# Fitting a nanobody to a charged, helical face of an M48 peptidase protein

The site on this Peptidase M48 domain-containing protein, from Actinomycetes, sets nonpolar helix surfaces among acidic and basic side chains. A binder has to cover the greasy parts without burying a charge that has no partner. Every structure and binding effect described here is a model's prediction, not a measurement.

Target sequence: MFDYLKERWRHRRDRHRRKILRKHIAKVDAERKAARTPLERLDPLVRELIEMGHGSGYYNDRARKIGELLNDRGGLPLMQAVYYEVFNWHPVTARDLQWAWNRIGDWQA

Starting nanobody: QVQLVETGGGLVQPGGSLRLSCTASGFTVSTYTMTWYRQAPGKQRELVAVIYWGVDKQNYTDSVRGRFTISRDNTKNMVYLQMNSLKPEDTAVYYCNVLLGESWGQGTQVTVSS

In silico complex, binder last:
């Protein structure tokens, strides 16, 4: 009896915690999507990074070449601005990009 | 035809302030992420500030954070850079652009000299 009631209480508490977490994730996702620059207004290089999709790991040659170009054009701040644009569209792709850009200029993965 | 005209540069003493203006034609600044770059003699152009479209969010290079403020006036189709507590290392030609834009104005010279 008591063990059954404790388990029901634990499941109800866990459902409540998951509901709160899902609401927080949905809010963060909504804010991120509202911050998206439409693809047609993004530079082709930024669109290419967004469209790479699946994480290419640490050694994506094309992603690294784009990172080097960005570093040459505007340093870490430009790399950060482009990272933000990619993140707003695809957080997973941005995570992979963060690793692909490791040791380019002042970028730290 | 896209045009960017930077104004507001000048000679100022360390600790002084300047407000740079960017007048854009051929596009609407409120629908683009807008940036300020600077280029000192013999150095590569670097991004100084960014204002993201669609949200009230800005970012800055570390050397100017807390001293510079990027903003825009959508009714005038203009972008601004308020520069406070100016230092000699801020001496450069300043340019505005869309993020990764390849069409540059003439820029505006900022010289901070004691």
């Amino acid at each position: 009896m008591f063990d059954y009631l404790k388990e029901r209480w634990r499941h109800r508490r866990d459902r409540h915690r998951r509901k709160i977490l899902r609401k927080h994730i949905a809010k963060v996702d909504a804010e991120r999507k509202a911050a998206r620059t439409p693809l047609e207004r993004l530079d082709p290089l930024v669109r290419e990074l967004i469209e790479m999709g699946h994480g290419s790991g640490y050694y994506n040659d094309r992603a690294r070449k784009i990172g080097e170009l960005l570093n040459d054009r505007g340093g870490l701040p430009l790399m950060q601005a482009v990272y933000y644009e990619v993140f707003n569209w695809h957080p997973v792709t941005a995570r992979d990009l963060q690793w692909a850009w490791n040791r380019i200029g002042d970028w730290q993965a | 035809q896209v045009q960017l005209v930077e104004t507001g540069g000048g000679l100022v003493q360390p600790g002084g302030s300047l407000r740079l203006s960017c007048t854009a034609s051929g596009f609407t600044v409120s629908t683009y992420t807008m940036t300020w770059y600077r280029q000192a003699p013999g150095k590569q152009r670097e991004l100084v500030a960014v204002i993201y479209w669609g949200v009230d969010k800005q970012n800055y290079t570390d050397s100017v954070r807390g001293r510079f403020t990027i903003s825009r006036d959508n009714t005038k189709n203009m972008v601004y850079l308020q520069m406070n507590s100016l230092k000699p290392e801020d001496t450069a030609v300043y340019y505005c652009n869309v993020l990764l834009g390849e069409s540059w104005g003439q820029g505006t010279q900022v010289t901070v000299s004691s």

Residues are numbered sequentially along each chain, not by an antibody scheme. Every edit is in the nanobody and is made on the running best, which at first is the starting design.

## W53→L / L99→I

This pair is predicted to diminish binding. In the starting design, CDR2's W53 lies against target R36, T37 and P38, and CDR3's L99 against target E85. Leucine offers less surface than tryptophan, and isoleucine branches closer to the backbone. Either could loosen the fit, but the variant has no reliable pose to check.

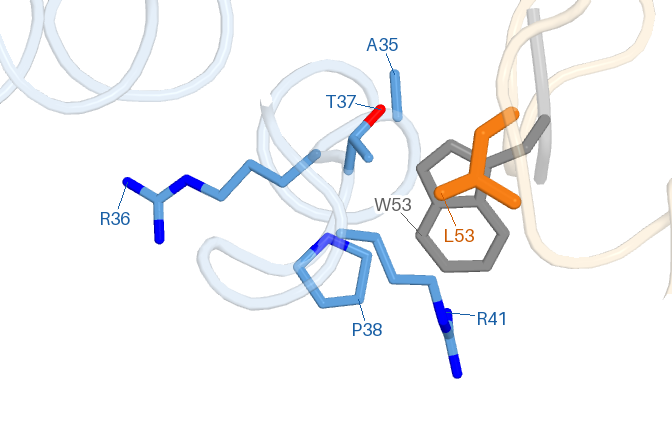
W53→L, laid onto the earlier pose beside target R36, T37 and P38, with the old side chain gray, the new one orange and target residues blue. Only one of the repeated predictions is pictured each time, with dashes for its possible hydrogen bonds; some don't hold up in repeat predictions, and the text doesn't count them.

## K57→T / E102→W

Predicted affinity falls with these edits. K57 in CDR2 rests on target Y84, while E102 in CDR3 forms a salt bridge with target R73. Tryptophan cannot supply that opposite charge, a plausible cost, though the model cannot place the variant with confidence.

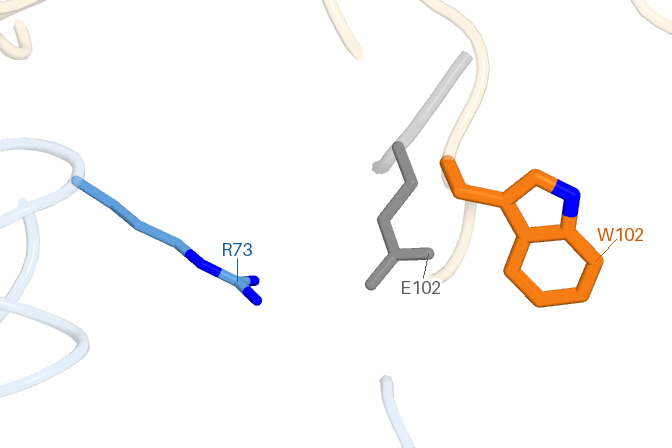
E102→W, laid onto the earlier pose near target R73.

## T33→V / L100→N

The variant is much less likely to bind, by the model. Valine removes the hydroxyl with which CDR1's T33 hydrogen-bonds to target E85. Asparagine puts a polar amide where CDR3's L100 meets target D43, L70, L78 and V82. No dependable pose emerges, and either edit could be responsible.

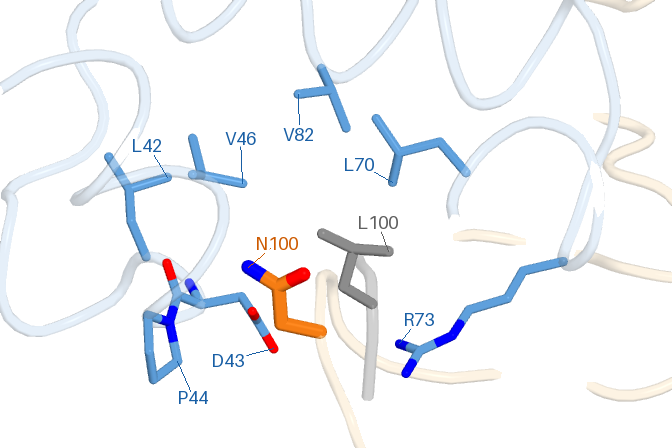
L100→N, laid onto the earlier pose near target D43, L70 and V82.

## T31→I / Y52→F

Together these are predicted to be neutral, and neither is kept. In CDR1, I31 preserves threonine's contact with target R41 and adds a backbone hydrogen bond to it, while binder W53 also reaches that arginine. In CDR2, F52 covers target A81 and Y84 as tyrosine does, suggesting that the hydroxyl is dispensable.

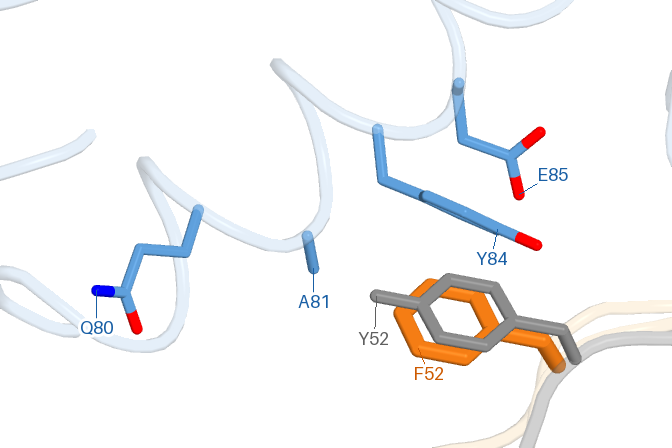
Y52→F beside target A81 and Y84.

## Y52→F / V55→D

Predicted affinity rises sharply, and this variant becomes the running best. F52 adds target E85 to its contacts with A81 and Y84. Where CDR2's V55 touches only target A35, aspartate also meets target Y84 and hydrogen-bonds to it. Since Y52→F also appears in a neutral pair, the new bond is an attractive explanation, but V55→D is never tested alone.

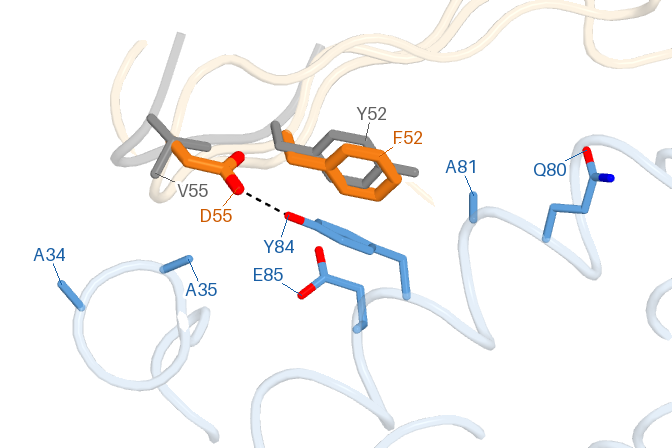
Y52→F and V55→D with target A35, A81, Y84 and E85.

## Y32→W / T33→Q

These CDR1 edits are computed to be strongly unfavorable. In the running best, Y32 leans on target R41 and T33 hydrogen-bonds to target E85. Both replacements are larger and may crowd the loop, although the pose is too uncertain to show it.

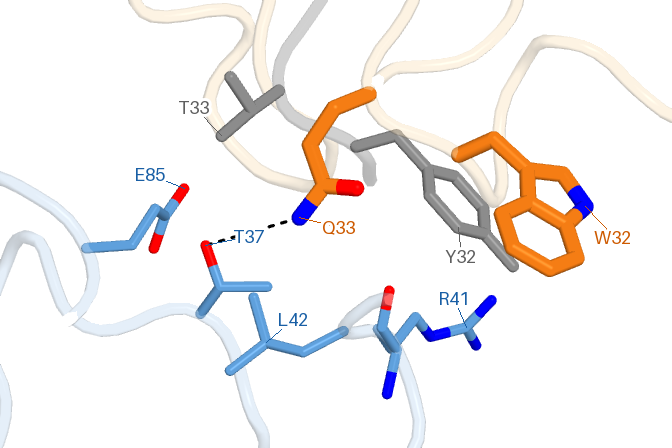
Y32→W and T33→Q near target R41 and E85.

## Y32→W / D55→E

The combination is predicted to be highly deleterious. W32 still contacts target R41. The longer E55 keeps the contact with target A35 and the hydrogen bond to Y84, but no longer packs against that ring; binder W53 gains target A35. Such modest changes do not explain so large a drop. Both variants containing W32 fare poorly, which makes it a suspect.

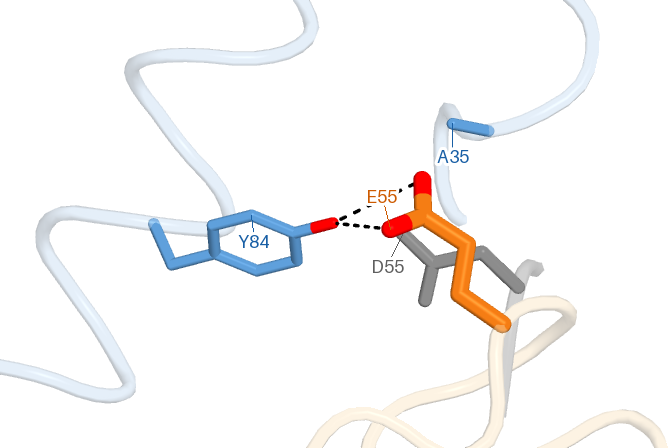
D55→E beside target A35 and Y84.

## Y32→H / K57→S

This pair is predicted to boost binding and becomes the running best. H32 gives up tyrosine's contact with target R41 and finds no lasting replacement. S57 hydrogen-bonds to target E85, whereas lysine only grazes target Y84.

The nanobody also shifts. Its T33 switches hydrogen-bond partner from target E85 to D43, its F52 trades target Y84 for V46, its T31 leaves target R41, and its framework Y37 reaches target R73. The gain may come from this whole rearrangement, which also leaves binder D55 near the like charge of target E85.

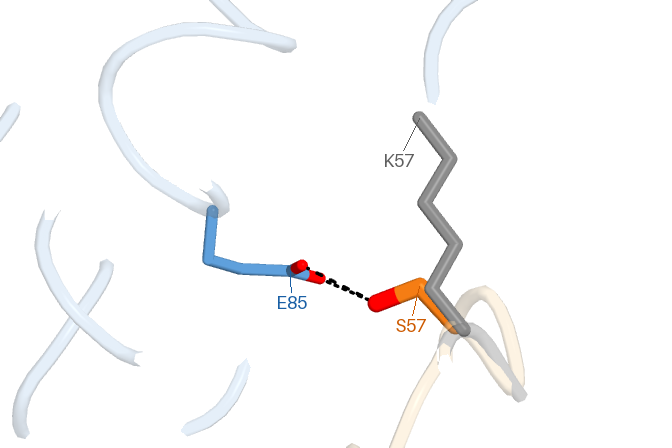
K57→S beside target E85, with the old binder laid onto the new pose.

## S57→K / L100→T

Predicted affinity falls steeply. Restoring lysine removes serine's bond to target E85 and leaves only a glancing touch on Y84. L100, which in the running best nestles against target L45, L69, L70 and R73, gives way to a threonine that touches target D43 and L45 and hydrogen-bonds to D43 and R73.

The pose slips partway back, with binder T33 returning to target E85 and binder F52 leaving target V46 for Y84. The added hydrogen bonds evidently do not offset what is lost.

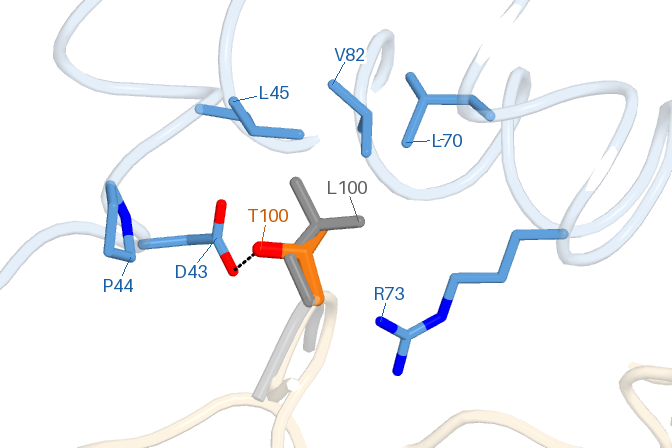
L100→T near target D43, L45 and R73, with the old binder laid onto the new pose.

## T28→S / L100→T

The model predicts essentially no change in binding, and the running best stands. CDR1 position 28 has no persistent target contact with either side chain. T100 only brushes target L45 and R73, but binder L99 gains a backbone hydrogen bond to R73, which may compensate. Threonine can therefore be tolerated here, pointing to S57→K as the likelier cause of the preceding loss.

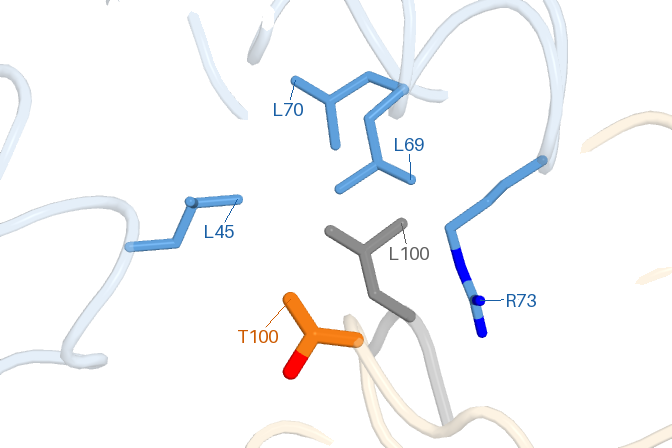
L100→T with target L45, L69, L70 and R73.

## D55→N / L100→Y

By the model, this variant is far less likely to bind. N55 removes the like-charge pairing with target E85 and hydrogen-bonds to target T37 and E85, an apparent improvement. Y100 keeps target L45 and L69 but loses L70 and R73. The ring may be too bulky for this spot, though its effect cannot be separated from that of N55.

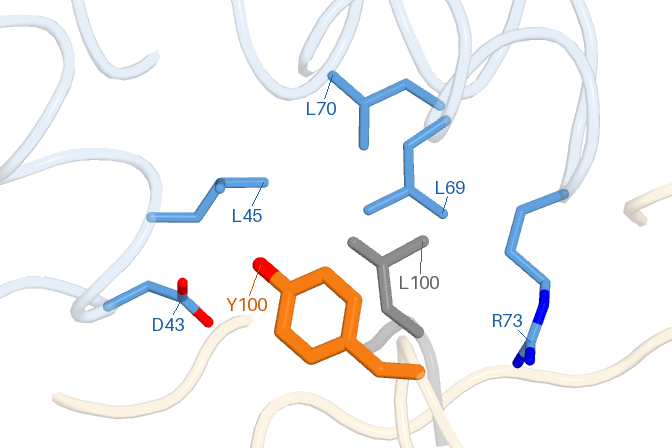
L100→Y with target L45, L69, L70 and R73.

## T33→P / F52→R

These edits are predicted to diminish binding greatly, and the model settles on no clear pose. Proline cannot reproduce T33's hydrogen bond to target D43. Arginine replaces a ring lying on target V46, A81 and E85; it might pair with the glutamate, but would bring charge onto the two nonpolar residues.

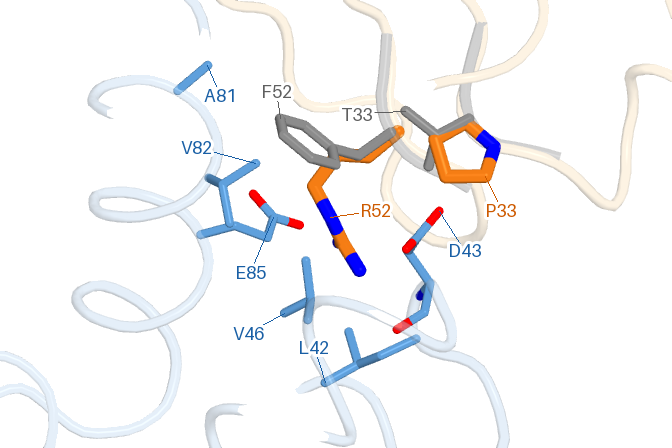
T33→P and F52→R, laid onto the earlier pose near target D43, V46, A81 and E85.

## F52→D / L99→S

The result is computed to be very unfavorable. Aspartate would remove F52's cover from target V46 and A81 and put a negative charge beside E85. Serine drops the nonpolar bulk that L99 sets against target L78. Lost hydrophobic contact is a reasonable inference, with no trustworthy pose to confirm it.

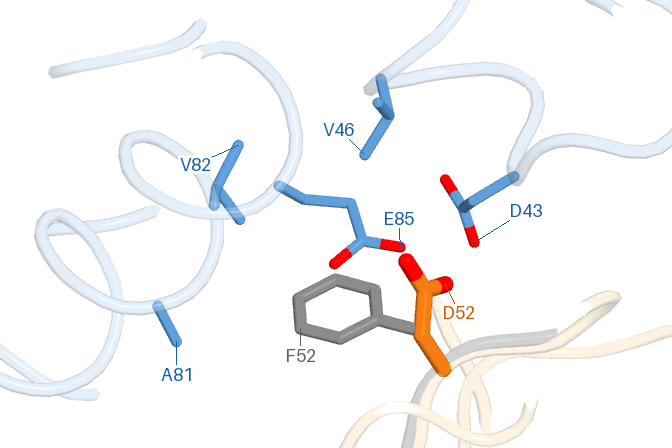
F52→D, laid onto the earlier pose near target V46, A81 and E85.

## G54→H / L100→I

A large fall in predicted affinity follows these edits. G54 in CDR2 skims target T37 and R41, so histidine may lack room or strain the turn. Isoleucine changes the shape presented to target L45, L69, L70 and R73. The variant's placement is uncertain, leaving the cause open.

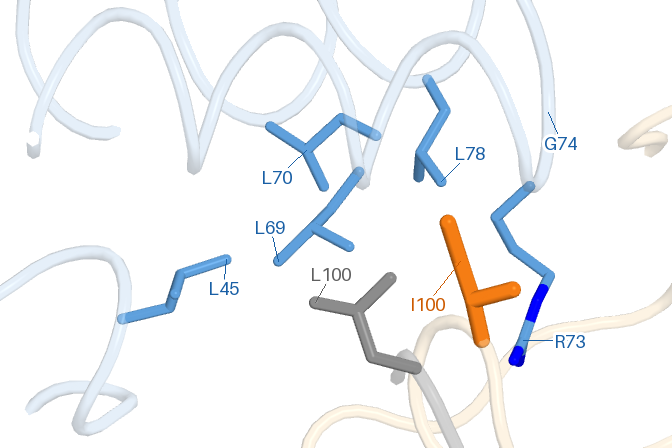
L100→I, laid onto the earlier pose among target L45, L69, L70 and R73.

## S57→G / L100→V

This variant is predicted to be deleterious. Glycine forfeits serine's hydrogen bond to target E85. The shorter V100 retains target L45 and L69 but loses L70 and R73, and framework T61 comes off target P77. Because similarly sized threonine can be tolerated at binder position 100, the missing serine bond may matter more.

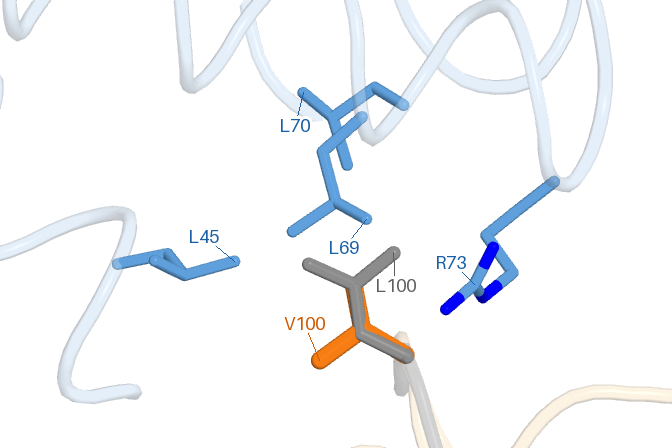
L100→V with target L45, L69, L70 and R73.

## L99→P / G101→A

Predicted affinity drops substantially, and the nanobody docks differently. P99 sits on target A81 and E85 instead of L78. A101 loses glycine's backbone hydrogen bond to target R73 and only lightly meets target R41, L42 and D43. Both edits restrict the backbone, which may deny CDR3 its earlier shape.

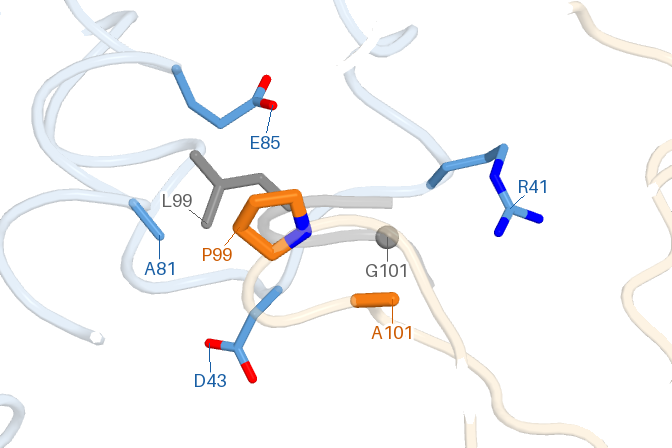
L99→P and G101→A near target R41, D43, A81 and E85, with the old binder laid onto the new pose.

## F52→Y / N59→G

The pair is predicted to be strongly deleterious, with no well-defined pose. Tyrosine adds a hydroxyl to the ring that meets target V46, A81 and E85, and glycine removes the side chain that CDR2's N59 rests on target A81. The hydroxyl, seemingly harmless in the starting pose, may fit poorly after the shift.

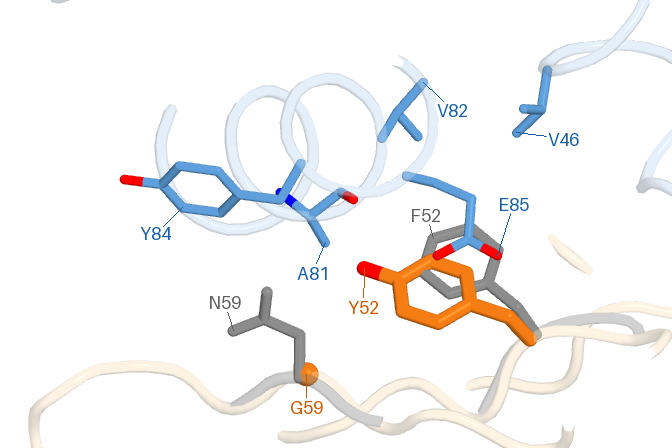
F52→Y and N59→G, laid onto the earlier pose near target V46, A81 and E85.

## F52→Y / L99→A

These edits are computed to be markedly unfavorable, and they produce a different pose. Y52 leaves target V46 and E85, lies on target Q80, A81 and Y84, and hydrogen-bonds to Q80 and the backbone of P77. A99 touches target A81 instead of L78. The new polar bonds apparently do not repay the lost nonpolar packing.

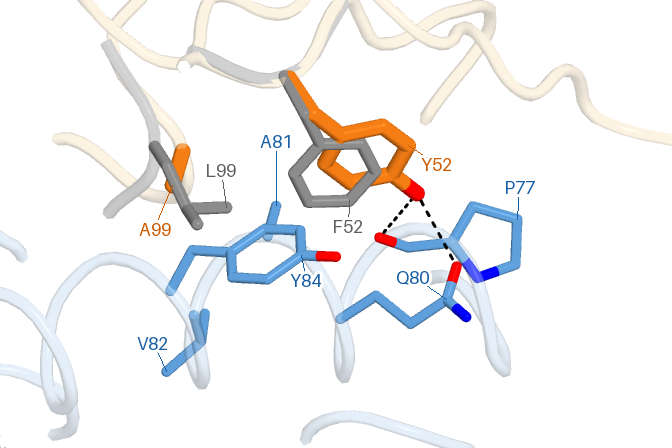
F52→Y and L99→A near target P77, Q80, A81 and Y84, with the old binder laid onto the new pose.

## The best design and what the site asks for

The overall best carries Y32→H / Y52→F / V55→D / K57→S. Its interface is confidently modelled, and it is far more likely to bind than the starting design, by the model.

Final nanobody: QVQLVETGGGLVQPGGSLRLSCTASGFTVSTHTMTWYRQAPGKQRELVAVIFWGDDSQNYTDSVRGRFTISRDNTKNMVYLQMNSLKPEDTAVYYCNVLLGESWGQGTQVTVSS

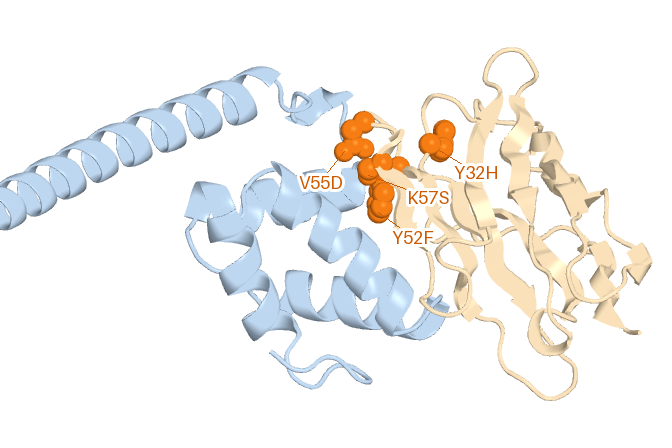
The final complex, with the target pale blue, the binder pale orange and the side chains that differ from the start as orange spheres.

The predictions favor nonpolar cover for the target's helices: binder F52 on target V46 and A81, binder L99 on target L78, and framework L47 and T61 around target P77. Binder L100 covers target L45, L69 and L70, although threonine can be tolerated there.

Around that core, they favor small hydroxyl side chains facing the acids, with binder T33 bonding to target D43 and binder S57 to target E85. Binder W53 lies along target R41 to D43. Target R73 is held by the backbone of binder G101 and by framework Y37 and W104. Binder H32 and D55 both arrive in improving pairs, but H32 makes no stable contact and D55 ends up near a like charge, so their individual value is unsettled.

The predictions argue against charge or a returning hydroxyl at binder position 52, tryptophan at 32, lysine or glycine at 57, loss of T33 or L99, and stiffening of CDR3. Each caution rests on paired edits and is provisional. Extra hydrogen bonds alone are a poor guide here, since several variants gain them while their predicted affinity falls.